Researcher: The target is a DUF306 domain-containing protein from Pseudomonadaceae: MARGKTSSRCARLALVALALTLTACTSTSPPPRELAGRYELVGVVEMGSQLLLHEQGTFEAVLYYGSLDIQGRGRWAMVDGQIELSERGLRAFFDGMRLVPSGNCLLVDMDTSTGCYRRR

The starting antibody Fv is: VH: QVQLVQSGAEVKKPGASVKVSCKASGYDFLDHRMNWMRQAPGQGLEWMGWINPLVRATKYADKFQGRVTFTLDTSISTAYMELSRLRSDDTAVYYCARDHDDGPRTIGYWGQGTLVTVSS VL: DVVMTQSPLSLPVTLGQPASISCRSSQSLVLSTGNTYLHWYLQKPGQSPQLLIYKASNRFSGVPDRFSGSGSGTDFTLKISRVEAEDVGVYYCMQGIQYPFTFGQGTKLEIK

Where do they meet?

Modeller: All structures and binding outcomes here are predictions from modelled complexes, not measurements. Numbering is sequential along each chain; binder residues carry VH or VL, and the rest are the target's.

The site centres on two target loops, one bearing R91, A92 and D95, the other D111, with D109 on the adjoining strand. The first and third VH loops meet R91, VL surrounds D109, and both chains reach D95. VH L54 and VH V55 cover a hydrophobic patch of Y65, L68, I70 and F93.

Researcher: What does VH A57M/VL S32H do in the first round?

Modeller: Computed binding goes down. VH M57 lies against Y65 as alanine does, but VH V55 loses its contact with that ring. VL H32 rests on T114, which serine only grazes. The extra bulk seems to redistribute packing without improving it, and the starting design remains the parent.

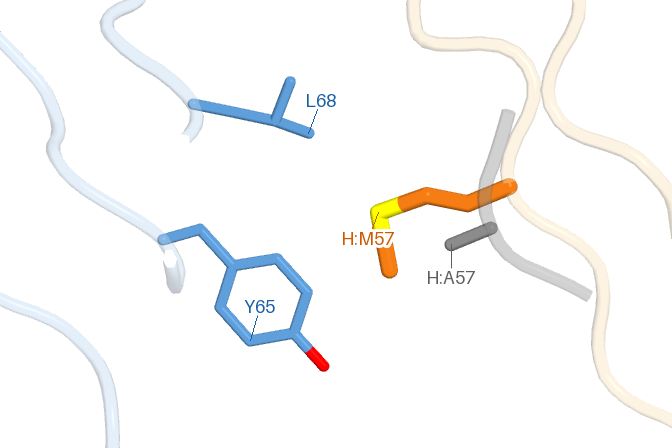
VH A57M beside target Y65 and L68, with the old side chain gray, the new one orange and target residues blue. Only one of the repeated predictions is pictured each time, with dashes for its possible hydrogen bonds; the description keeps to bonds found in a majority of the models.

Researcher: And VH D31I/R33H?

Modeller: It is a far better predicted binder and becomes the parent. VH D31 lies against R88, whereas isoleucine rests on R91 and hydrogen-bonds to it through the backbone. VH H33 keeps arginine's bond to the A92 backbone and replaces the D111 salt bridge with a hydrogen bond and packing.

VH R105 loses its bond to the D111 backbone, but VH N52 and VH L54 now engage A92, and VH D99 forms a salt bridge with R91. A closer fit around R91 and A92 probably explains the gain, though neither change can be credited alone.

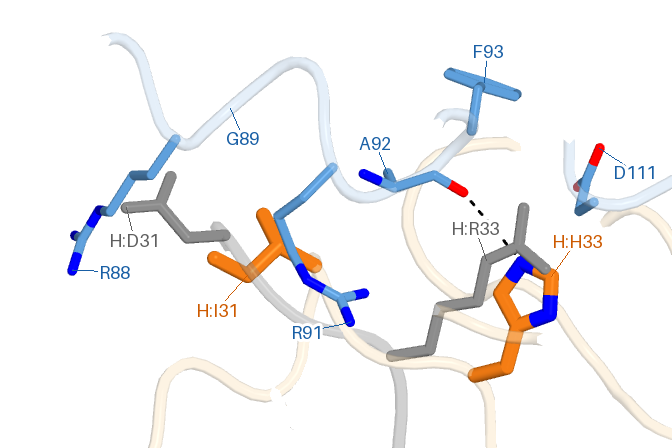
VH D31I/R33H with target R88, R91, A92 and D111.

Researcher: What about VH G103E/T106Y?

Modeller: The pair is predicted to be strongly deleterious. Both parent residues sit at the edge of D95, and the variant has no reliable placement. Crowding or repulsion between glutamate and D95 is plausible, but there are no new contacts to confirm either.

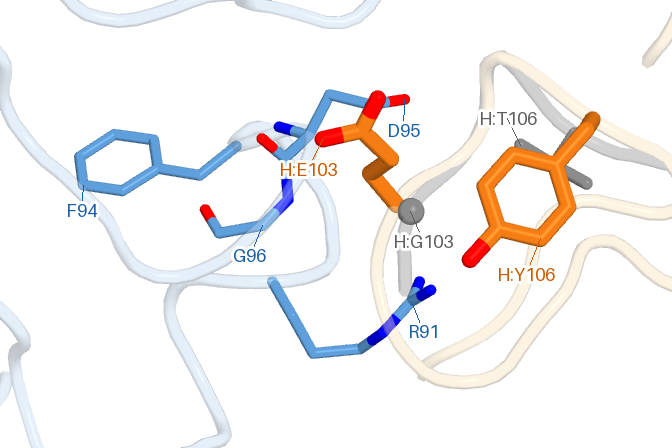
VH G103E/T106Y laid onto the parent's pose, near target R91, F94, D95 and G96.

Researcher: How does VH D28N/VL T33S fare?

Modeller: Computed binding falls sharply, and the binding geometry becomes uncertain. In the parent, VH D28 makes no lasting contact, while VL T33 hydrogen-bonds to D109 and fits against V100, L107 and V108. Serine keeps the hydroxyl but lacks the methyl, so lost packing is a reasonable suspect.

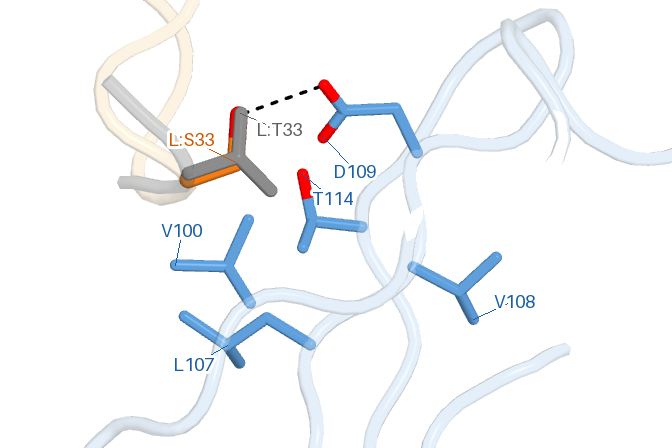
VL T33S among target V100, L107, V108 and D109.

Researcher: What comes of VH V55F/G108D?

Modeller: It is predicted to destabilize the complex greatly. VH V55 nestles against Y65, L68 and F93, where phenylalanine may be too large. VH G108 has no stable target contact, but aspartate could disturb its loop. Without a dependable pose, both ideas remain conjecture.

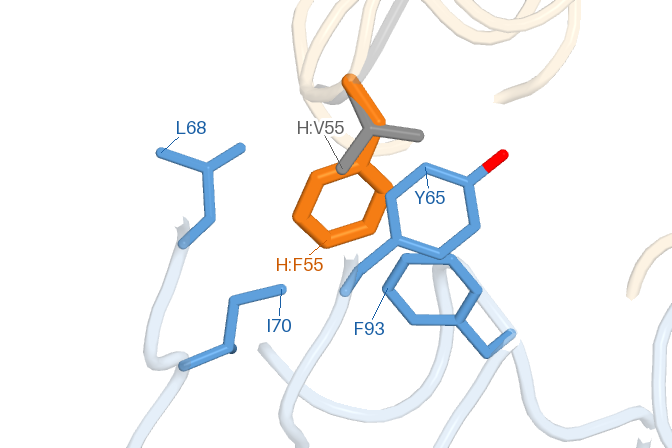
VH V55F superimposed on the parent's pose, with target Y65, L68, I70 and F93.

Researcher: And VH A57W/VL L31W?

Modeller: This is a much poorer predicted binder. In the parent, VH A57 just brushes Y65 and VL L31 leans on D109. The tryptophans may not fit, but the variant's position is too uncertain to tell.

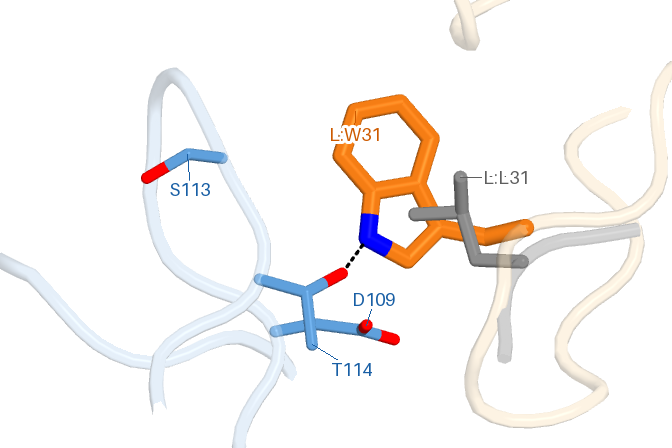
VL L31W near target D109, S113 and T114.

Researcher: What happens with VH G103V/VL Y37L?

Modeller: Computed binding drops steeply. VL Y37 lies against D95 and D109 and hydrogen-bonds to both, which leucine's side chain cannot do. The binder adopts a different pose: VH V103 rests on L90, rather than skimming R91 and F94 through G96 as glycine does, and VL L37 scarcely reaches L90. Losing the tyrosine may remove an anchor, though valine could also reshape the VH loop.

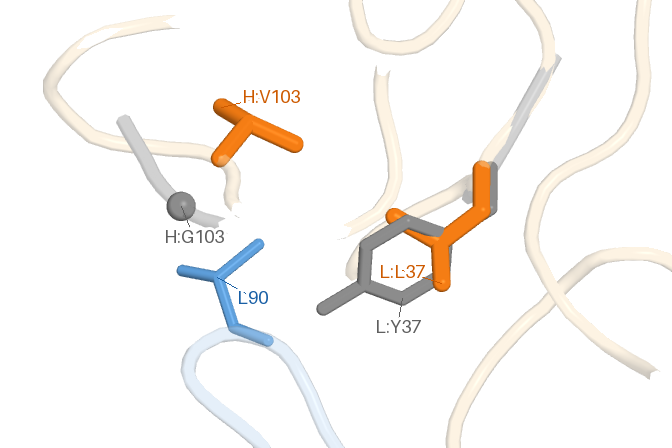
VH G103V/VL Y37L near target L90, with the parent laid onto the new pose.

Researcher: How about VH H33Y/R105Q?

Modeller: It is computed to be highly unfavorable, with no trustworthy pose. Both changes replace well-connected residues: VH H33 bonds to A92 and D111, and VH R105 to D95 and the M110 backbone. Glutamine removes a positive charge from acidic surroundings, which may contribute.

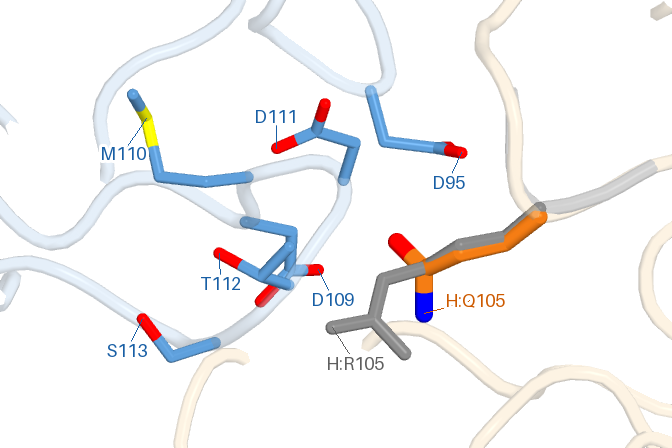
VH R105Q placed on the parent's pose, with target D95, D109, M110 and D111.

Researcher: What does the round with VH L54F/P104K show?

Modeller: A far poorer predicted binder, despite added contacts. VH F54 extends leucine's packing on I70 and A92 to F93. Where proline lies against D95 and D111, VH K104 bonds to the backbones of R91, F94 and D95, but brings its charge close to the positive R91.

Salt bridges appear elsewhere, yet VH H33 loses its A92 bond and D111 packing, and VH V55 leaves Y65. Repulsion and these losses may outweigh the gains.

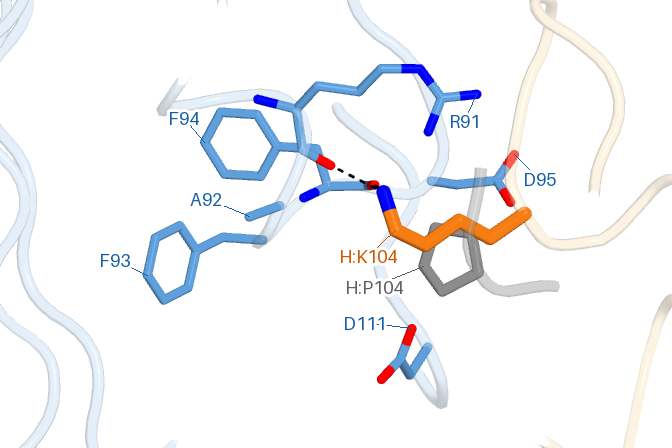
VH P104K with target R91, A92, F94, D95 and D111.

Researcher: And VH H33Y/V55Y?

Modeller: Computed binding goes down a long way. Both tyrosines keep their predecessors' contacts, and VH Y33 adds packing on A92. VH L54 loses A92 and VH R105 loses a bond to D95, but the contacts hardly explain so large a fall. Both rounds with VH Y33 fare badly, as do both with an aromatic at VH 55, hinting at limited room without isolating either change.

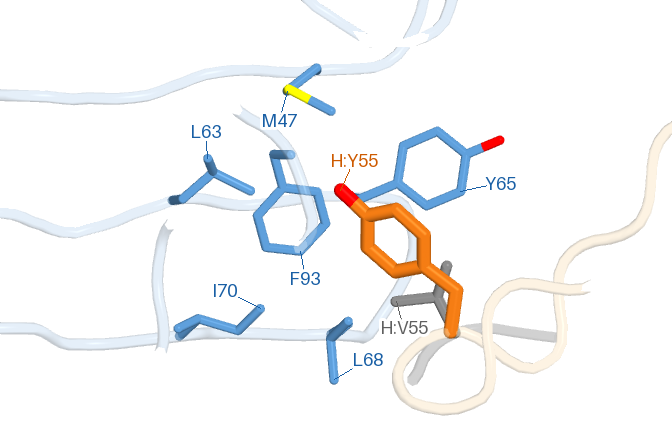
VH V55Y beside target Y65, L68, I70 and F93.

Researcher: What about VH I31L/A57D?

Modeller: The pair is computed to be unfavorable. VH L31 keeps the backbone bond to R91 but shifts its packing from R91 to G89. VH D57 gains a hydrogen bond to Y65, which alanine only grazes. That bond may not repay the lost R91 packing or the cost of placing a charge beside a hydrophobic patch.

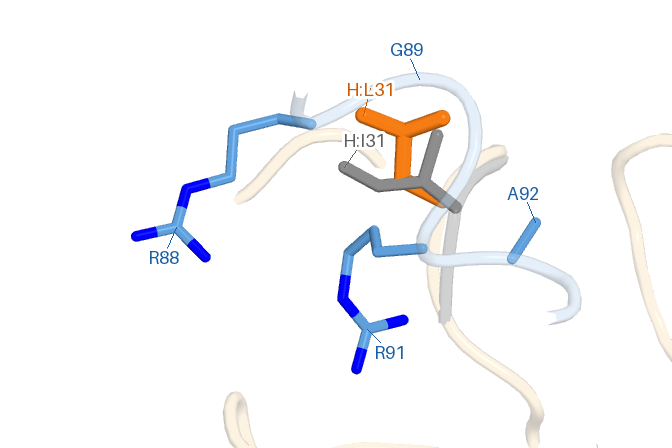
VH I31L with target R88, G89, R91 and A92.

Researcher: How does VH D101S/VL Y37D turn out?

Modeller: It is predicted to be severely deleterious, so the parent still carries only VH D31I/R33H. VH S101 loses the backbone bond to R91, and VL D37 keeps none of tyrosine's contacts with D95 and D109, which would probably repel it. VH N52 and VH L54 also let go of A92.

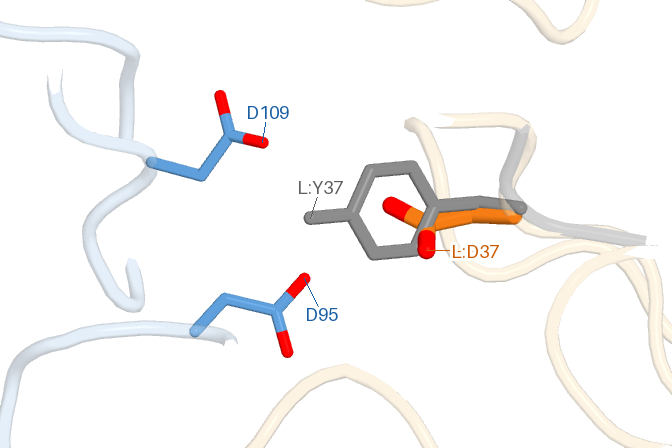
VL Y37D with target D95 and D109.

Researcher: And VH W50K/P104I?

Modeller: Computed binding goes up, and both changes join the parent. VH W50 hardly reaches D111, whereas lysine forms a salt bridge with it. VH I104 retains proline's packing on D95 and D111 and adds F94. It also makes a backbone hydrogen bond to D95, perhaps helped by the amide hydrogen that proline lacks.

VH R105 and VL Y99 gain bonds to D111. VH D102 loses its G96 bond but also its close approach to the like-charged D95. Better charge matching and packing probably help, though their shares cannot be separated.

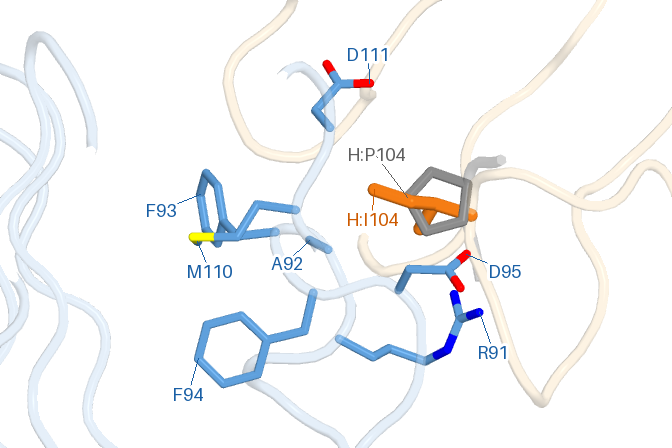
VH P104I among target R91, F94, D95 and D111.

Researcher: What does VH I104P/VL L31Y do?

Modeller: It is predicted to destabilize the complex markedly. Proline still touches F94 and D95, but lacks isoleucine's D111 packing and backbone bond to D95. VL Y31 leans on D109 just as leucine does. VH D102 regains G96, while VH L54 loses I70 and VH D101 loses its R91 bond. This fits a useful role for VH I104, although the VL change could share the blame.

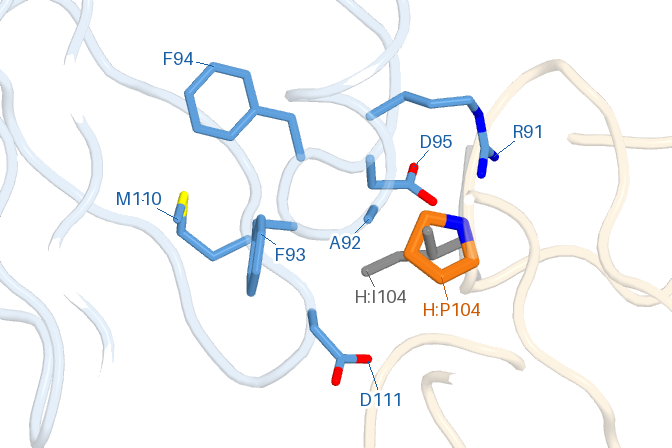
VH I104P among target R91, F94, D95 and D111.

Researcher: Which design is best overall?

Modeller: The one carrying VH D31I/R33H/W50K/P104I, with VL unchanged. It is a far better predicted binder than the start, and its interface is modelled with confidence: VH: QVQLVQSGAEVKKPGASVKVSCKASGYDFLIHHMNWMRQAPGQGLEWMGKINPLVRATKYADKFQGRVTFTLDTSISTAYMELSRLRSDDTAVYYCARDHDDGIRTIGYWGQGTLVTVSS VL: DVVMTQSPLSLPVTLGQPASISCRSSQSLVLSTGNTYLHWYLQKPGQSPQLLIYKASNRFSGVPDRFSGSGSGTDFTLKISRVEAEDVGVYYCMQGIQYPFTFGQGTKLEIK

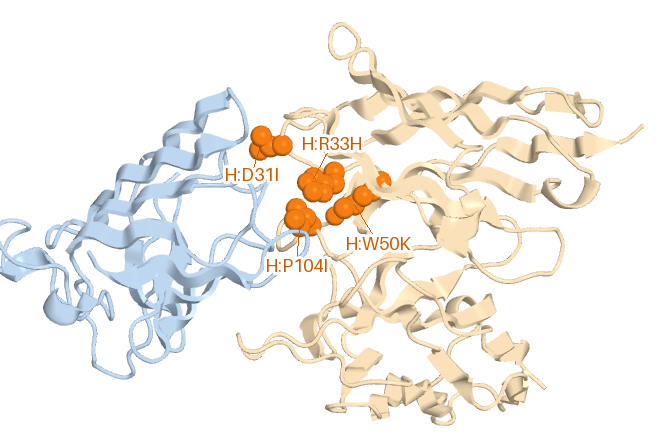
The final complex, with the target pale blue, the binder pale orange and side chains that differ from the start as orange spheres.

Researcher: What does this target want from a binder?

Modeller: The predictions favor positive charges and hydrogen-bond donors facing its aspartates: VH K50 and VL Y99 at D111, VL K55 and VH R105 at D95, VL T33 and VL N35 at D109, and VL Y37 spanning D95 and D109. Along the R91 loop, they favor branched hydrophobic side chains at VH 31 and VH 104, histidine at VH 33 bonding to the A92 backbone, and VH D99 pairing with R91. Modest aliphatic residues, VH L54 and VH V55, suit the hydrophobic patch.

Because the changes come in pairs, advice on any single position is an inference. Still, the predictions argue against aromatics at VH 54, VH 55 or VL 31, tyrosine at VH 33, larger residues in place of VH G103, lysine at VH 104 near R91, and giving up VL T33 or VL Y37.